Researcher: The target is the catalytic core domain-containing protein of the FeeM N-acyl amino acid synthase type from Photobacterium: MDIHSLKNHYCATPALLDEAFAIRYQAYLQQGYIDTNNQQRLEDEFDHMPNNHTFVLRQNNQSIASLRISIINQQPGWIDIPVKRLFPETFMELEKQYDTLVELNRLTVLPDITDFSATVPLALFANAMHLTEVTGKTLVICAARKNHKRFYERLGFKKITDYKRYPTLKFDTAMFVSEWDPCSDLLAQYPLAVHYPQLKSALSNHDWAQILS

The starting binder is a nanobody: EVQLVESGGGLVQPGGSLTLSCAASGFTFSDALMAWYRQAPGKKRELVAGIYKEEFPWYMDSVKGRFTISRDNAKNSVYLQMNSLRAEDTAVYYCATNPNYRKYYAWRDENLLWGQGTLVTVSS

Backbone model:
């Protein structure tokens, strides 16, 4: 995987969103997590909620992977994200401790992409790196499968629930959390990410401030 | 010029029902995200429900299960069916749109266009 050929894009247009929906479909179908459908796309109601932001990663101008970032902050009324529906009691306890909670979800990679070093997930997670410069101390959440436990633990995530079936997908997930603090050098805390300094986010802290204000 | 005209507000007893309508003009309706907001006296305006296309409605928790948003793209109209109304649902209800939805993927007041509103009063 040549990381110099990778570029993040914020899905600000229907065309970029359609690329993300197609990537999700192909990735989940190949893994047996969904059945075929005629549109060859996977989208849900969260994709059209204002607190949900989707990104694609392109290699040589081809979109190869996708991530959705779902945000609950101090503004009332935006209290629903995918992980809250699966683990509502645990989520409500975390809401008492944090003003901002962020879920990284719909992390998907096209089946033909070979990525032995987990470069693609790290490149996509870079899209959230500037978020804490706007939100401050933030609880970051992944609903992750059992075979991904080691990857998330090496990034400083801790599993805090048992595994449970995701309602619309044929796999089990658990809630993994990590506290991201702007006063800490996040990259120094997670050495795996430090090896890829050219992994640039699509949105700066200014862009996030404009989106969230 | 964008115009959103709400109708259907009125006085209703607790537990009753109302249907709000919003007629839209001056933009490409089928491409727009449409929403209902409400503002109770002395409170901030709050999102109630939104809809993209005819197939992706969403609701805030306070109204989920009681309210239904829908749209008719042929009539350039969006609707809010309100059932099991409560006193706390008393507010001026506004139809709203963000015609630049994908360019400014955020629900901020400065990005929204809305109508003059229709008053809903729930009182015994």

Where do they meet?

Modeller: All structures and binding outcomes here are computed predictions, not measurements. Numbering is sequential along each chain, with no antibody scheme. The binder's CDR2 loop lies against the target's stretch from Glu43 to Pro50, while CDR3 reaches target His48, Pro50, Pro14 and Gln210. In the binder's framework, Asp61 and Lys64 form salt bridges with target Lys84 and Asp80. Each candidate is compared with the parent sequence, the best design up to that point.

Researcher: What does p.Trp58Tyr do in CDR2?

Modeller: Predicted affinity decreases sharply. Binder Trp58 rests against target Met49 and Pro50, and with tyrosine there is no reliable binding pose. The smaller, more polar ring probably covers that nonpolar surface less well.

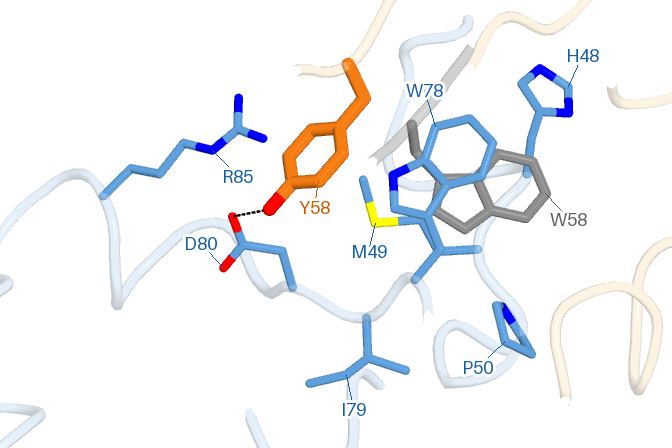
The p.Trp58Tyr mutation, with the old side chain gray, the new one orange and target residues, including Met49 and Pro50, blue. Here and below, any dashes link polar atoms that lie close in one sampled model; the text goes by what most predictions agree on, which may be fewer bonds.

Researcher: And p.Tyr105Trp, in CDR3?

Modeller: It ranks worse. Binder Tyr105 has no consistent target contact to lose, and the candidate cannot be placed with confidence, so contacts don't explain this. The extra bulk may be hard to accommodate.

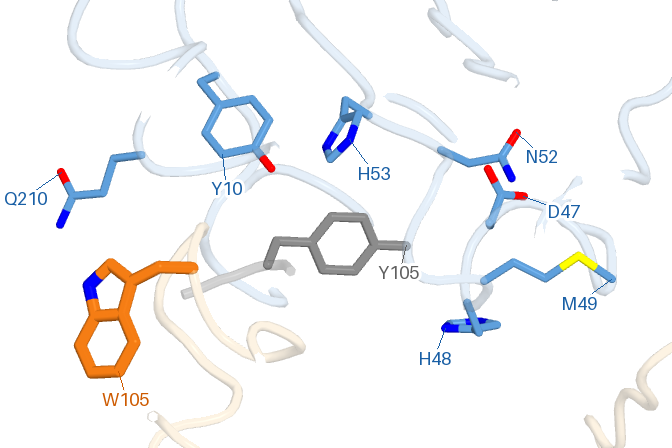
The p.Tyr105Trp mutation overlaid on the parent's pose, near target Asp47, His48 and Asn52.

Researcher: How about p.Arg108Tyr, further along that loop?

Modeller: Predicted binding is reduced. Binder Arg108 lies against target Gln210 and hydrogen-bonds to its backbone. The candidate's pose is uncertain, but a rigid ring plausibly cannot copy arginine's flexible reach.

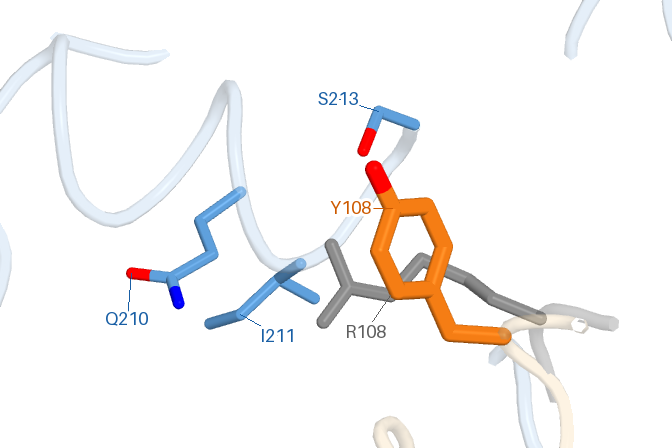
The p.Arg108Tyr mutation overlaid on the parent's pose, beside target Gln210, Ile211 and Ser213.

Researcher: What if p.Tyr105Gly comes with p.Arg108Leu?

Modeller: That candidate ranks far worse and has no dependable pose. Leucine's side chain cannot make binder Arg108's hydrogen bond to target Gln210, and glycine may loosen the loop. This pair alone cannot show how much each matters.

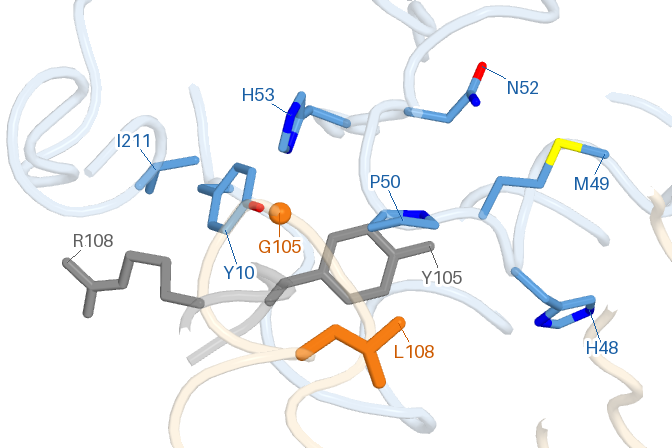
The p.Tyr105Gly and p.Arg108Leu mutations, with target Tyr10, His48 and Ile211.

Researcher: What about p.Trp58Val with p.Ala106Trp?

Modeller: They are expected to hurt badly, and the binding geometry is unresolved. Valine seems too short to replace binder Trp58 against target Met49 and Pro50. Binder Ala106, in CDR3, has no regular target partner, and a large ring there could crowd the loop.

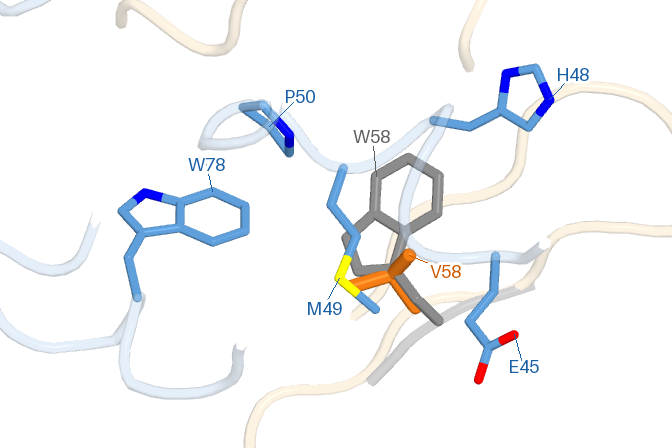
The p.Trp58Val mutation overlaid on the parent's pose, near target His48, Met49 and Pro50.

Researcher: And p.Leu33Thr in CDR1, together with p.Tyr105Gln?

Modeller: Predicted affinity falls steeply, with no trustworthy pose. Binder Leu33 only grazes target His48, and Tyr105 makes no lasting contact, so the interface offers little explanation. These smaller polar replacements might disturb packing among the binder's own loops.

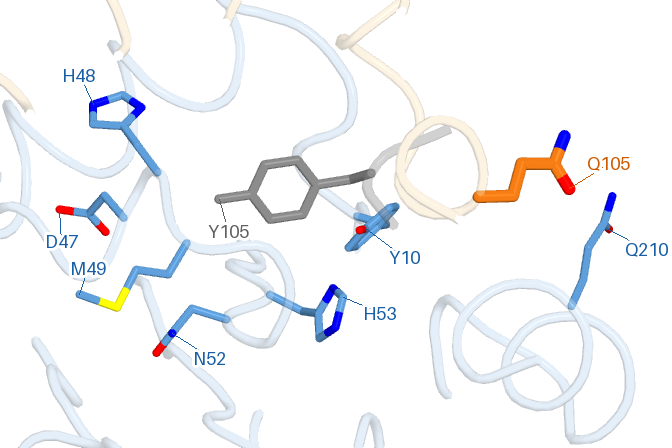
The p.Tyr105Gln mutation overlaid on the parent's pose, near target Asp47, His48 and Asn52.

Researcher: How do p.Phe56Asn and p.Arg102Val fare?

Modeller: The pair ranks worse. In the parent sequence, CDR2's Phe56 spreads over target Glu43, Asp44, Glu45 and His48, while CDR3's Arg102 leans on target Pro14. The new contacts cannot be assigned, but both replacements are shorter and probably cover less surface.

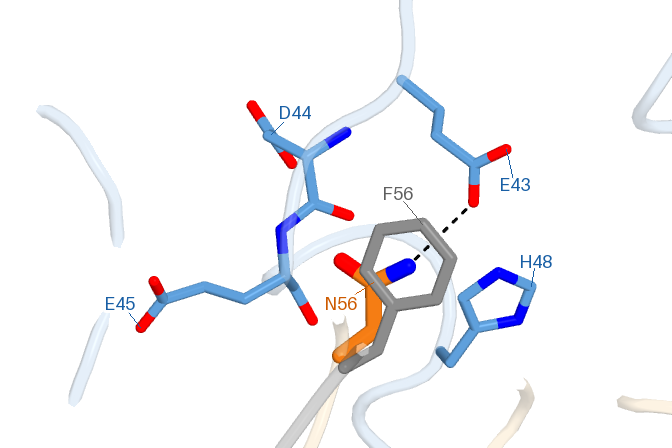
The p.Phe56Asn mutation, with target Glu43, Asp44, Glu45 and His48.

Researcher: What happens with p.Tyr52Leu and p.Phe56Arg, both in CDR2?

Modeller: Predicted binding is greatly reduced, and no clear pose emerges. Both mutations remove rings that sit against target His48. Arginine might look suited to the target's acidic Glu43 to Glu45, but here its charge apparently fails to make up for the lost aromatic packing.

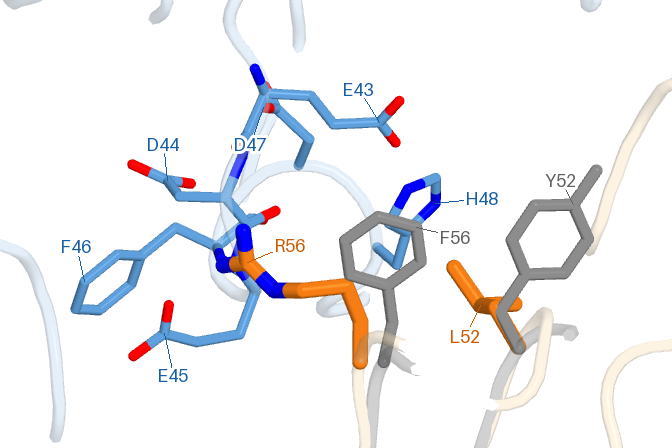
The p.Tyr52Leu and p.Phe56Arg mutations overlaid on the parent's pose, beside target Glu43 through His48.

Researcher: And p.Lys53Trp with p.Phe56His?

Modeller: This ranks much worse, leaving the binder's placement in doubt. Histidine keeps a ring at binder position 56, but a smaller, more polar one that may fit target Glu43 to His48 poorly. Binder Lys53 has no stable contact, though losing its charge near an acidic surface could also contribute.

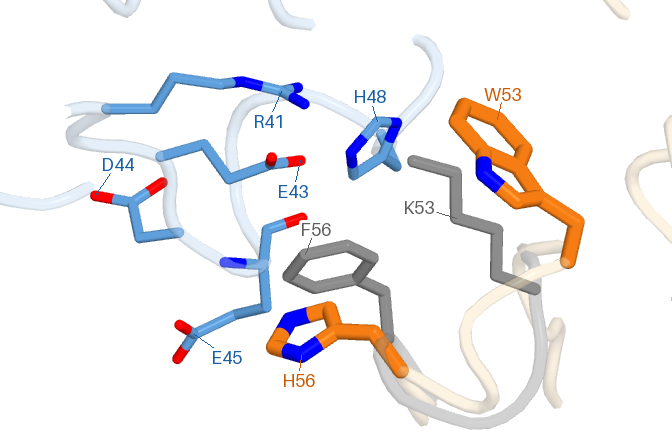
The p.Lys53Trp and p.Phe56His mutations overlaid on the parent's pose, near target Arg41, Glu43 and His48.

Researcher: What comes of p.Trp58Phe with p.Tyr105Arg?

Modeller: A large decrease in predicted affinity, without a credible pose. Phenylalanine offers target Met49 and Pro50 less surface than tryptophan does. As with tyrosine, being aromatic seems insufficient at binder position 58, although the new charge at 105 may share the blame.

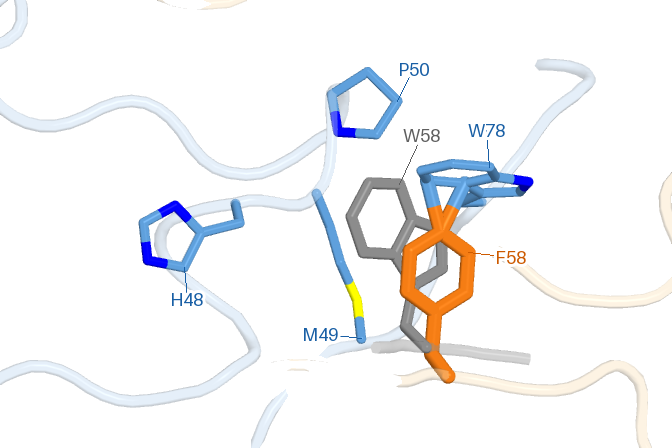
The p.Trp58Phe mutation, with target His48, Met49, Pro50 and Trp78.

Researcher: How about p.Phe56Val with p.Lys103Arg?

Modeller: The modelled interface deteriorates severely, and the pose is undetermined. Valine is hydrophobic but lacks the flat face that binder Phe56 presents to the target. CDR3's Lys103 only brushes target Ala12 and arginine keeps its charge, so the lost ring is the likelier cause, though it is not isolated.

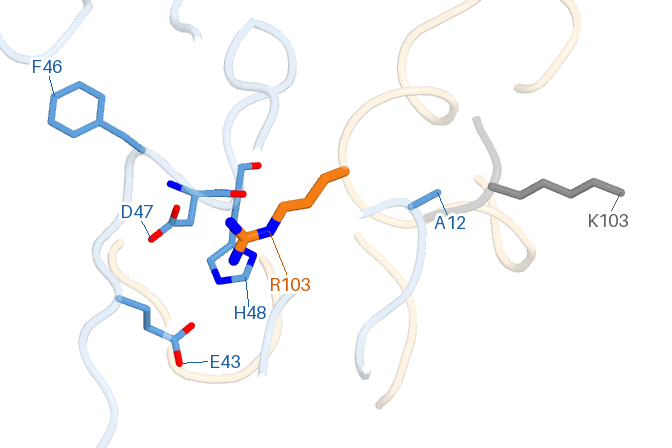
The p.Lys103Arg mutation overlaid on the parent's pose, near target Ala12, Phe46 and Asp47.

Researcher: What about p.Arg102Tyr with p.Tyr105Gly?

Modeller: Predicted binding is improved, and this becomes the parent sequence. Where binder Arg102 meets only target Pro14, Tyr102 settles against Ala12, Thr13, Pro14 and Leu17, a largely nonpolar patch that plausibly prefers a ring to a charge. Binder Gly105 just skims target Ile211. The contacts point toward tyrosine, but neither mutation appears alone. Glycine at 105 is evidently acceptable here, despite its poor showing alongside Leu108.

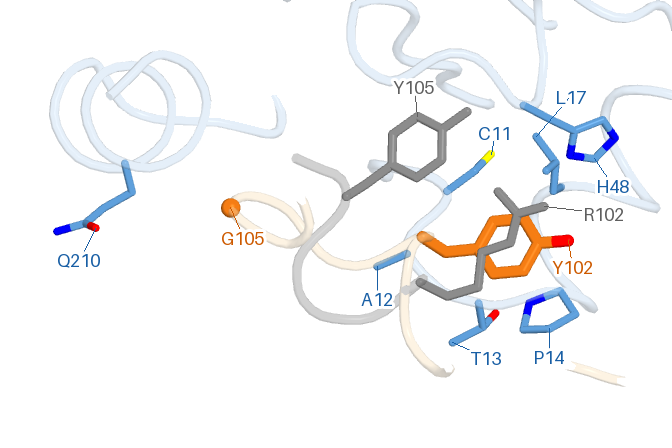
The p.Arg102Tyr and p.Tyr105Gly mutations, with target Ala12, Thr13, Pro14 and Leu17.

Researcher: What do p.Tyr52Asp and p.Tyr101His do?

Modeller: They rank far below the new parent sequence, with no reliable placement. Binder Tyr52 lies against target His48, which CDR3's Tyr101 touches lightly in this parent. Aspartate removes a ring and brings negative charge toward an acidic stretch, either of which could be costly. Histidine's share is unknown.

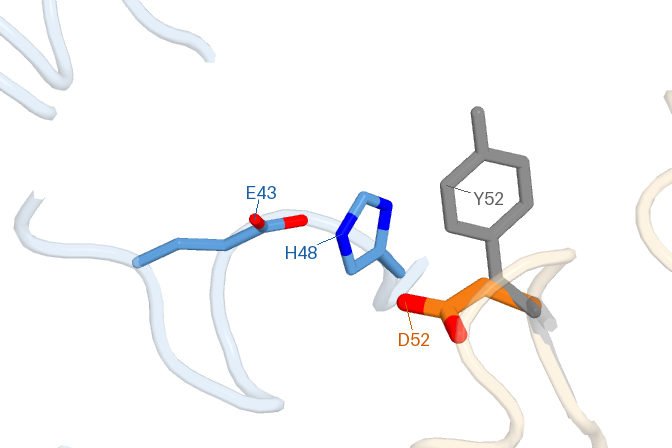
The p.Tyr52Asp mutation overlaid on the parent's pose, beside target Glu43 and His48.

Researcher: And p.Tyr104Glu, in CDR3?

Modeller: It is expected to hurt greatly. Binder Tyr104 nestles against target Tyr10, Asp207 and Ile211, whereas the glutamate candidate finds no convincing pose. A carboxylate probably suits the hydrophobic neighbours poorly and is repelled by Asp207.

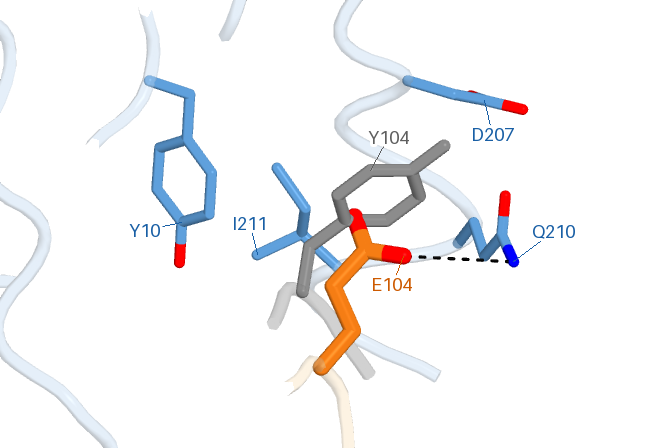
The p.Tyr104Glu mutation, with target Tyr10, Asp207 and Ile211.

Researcher: How does p.Trp58Met with p.Trp107Leu compare?

Modeller: Predicted affinity decreases markedly. In this parent, binder Trp58 contacts target His48, Met49 and Pro50 and hydrogen-bonds to the His48 backbone, while CDR3's Trp107 also rests on Pro50. The candidate's pose is uncertain, but both replacements lack the broad rings that pack well against proline, suggesting that hydrophobicity alone is not enough.

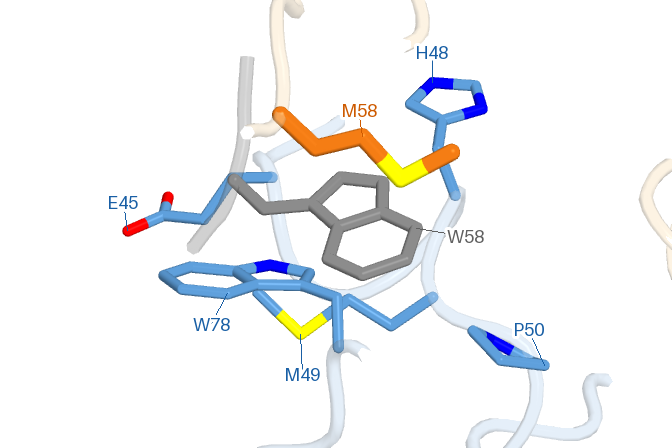
The p.Trp58Met mutation, with target His48, Met49 and Pro50.

Researcher: What about p.Leu33Val with p.Pro57Thr?

Modeller: This ranks better, and both mutations join the parent sequence. Before and after, binder position 33 only grazes target His48, and CDR2's position 57 only grazes target Glu45. The changes appear elsewhere. Framework Lys44 gains contact with target Pro76, and framework Leu47 with target Gly77 and Ile79. Binder Met60 leaves Gly77, and binder Trp58 loses its hydrogen bond to His48 and its packing against Pro50. Replacing a rigid proline or trimming the leucine may let the binder sit differently, but the mutated residues' own contacts don't explain the gain.

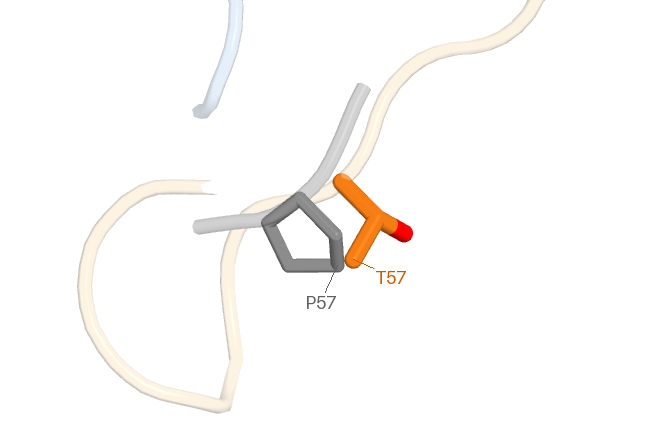
The p.Pro57Thr mutation, with no target residue close enough to be drawn.

Researcher: And p.Arg108Leu on its own?

Modeller: The modelled interface deteriorates. Binder Leu108 lies against target Gln210 and Ile211, but arginine's hydrogen bonds to the Gln210 backbone and to Ser213 are gone. Binder Tyr102 also loses touch with target Ala12. Nonpolar packing seems an inadequate exchange for those polar bonds.

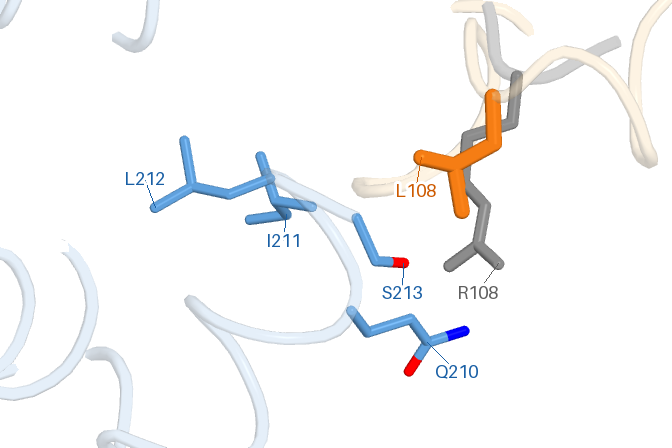
The p.Arg108Leu mutation, with target Gln210, Ile211 and Ser213.

Researcher: What does p.Tyr104Ile do?

Modeller: Predicted affinity increases greatly, and the mutation is kept. Binder Ile104 contacts target Tyr10, Leu203, Asp207 and Ile211, as tyrosine does, while giving up the hydrogen bond to Asp207. Binder Lys44 also leaves target Pro76, and binder Tyr102 leaves target Leu17, so added contacts are not the explanation. A compact, branched hydrophobe may simply fit this mostly nonpolar patch better, which agrees with glutamate's poor result.

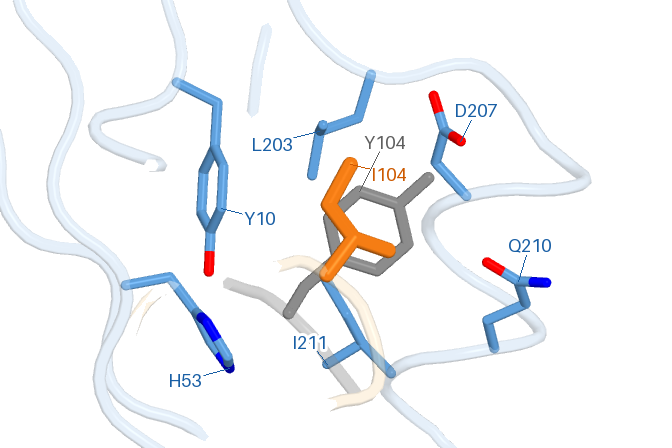
The p.Tyr104Ile mutation, with target Tyr10, Leu203, Asp207 and Ile211.

Researcher: Which candidate ranks best overall?

Modeller: The one carrying p.Leu33Val, p.Pro57Thr, p.Arg102Tyr, p.Tyr104Ile and p.Tyr105Gly. It ranks far better than the start and has a confidently predicted interface. Its sequence is: EVQLVESGGGLVQPGGSLTLSCAASGFTFSDAVMAWYRQAPGKKRELVAGIYKEEFTWYMDSVKGRFTISRDNAKNSVYLQMNSLRAEDTAVYYCATNPNYYKIGAWRDENLLWGQGTLVTVSS

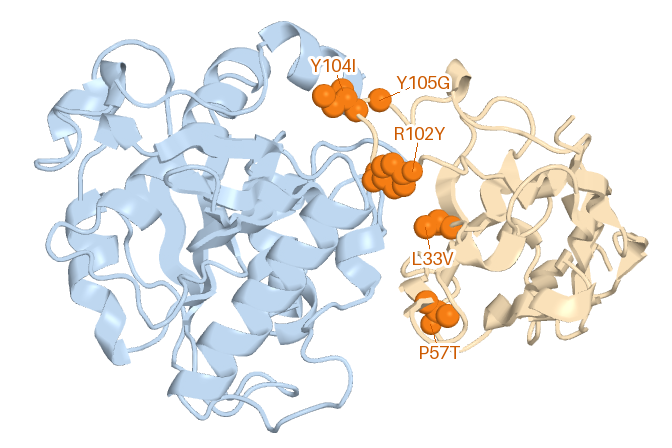
The whole final complex, with the target pale blue, the binder pale orange and side chains that differ from the start as orange spheres.

Researcher: So what does this target want from a binder?

Modeller: The predictions favor aromatic cover over target Glu43 to Pro50. Binder Tyr52, Phe56 and Tyr101 gather around His48, with Tyr101 hydrogen-bonding to it, while binder Trp58 covers His48 and Met49 and binder Trp107 meets Pro50. The evidence is clearest for Trp58, since the others change only in pairs.

In CDR3, they also favor a compact hydrophobe at 104 against target Tyr10, Leu203 and Ile211, and arginine at 108 to hydrogen-bond with target Gln210 and Ser213. Binder Tyr102, lying on target Ala12 to Pro14, is favored together with Gly105, as is the pair Val33 and Thr57. In the framework, the best model has Leu47 against target Pro50, Gly77 and Ile79, and retains the salt bridges from binder Asp61 and Lys64.

The predictions argue against shrinking the aromatic residues around target His48 and Pro50, placing an acid at binder position 104, enlarging position 105 to tryptophan, or trading Arg108 for leucine or tyrosine.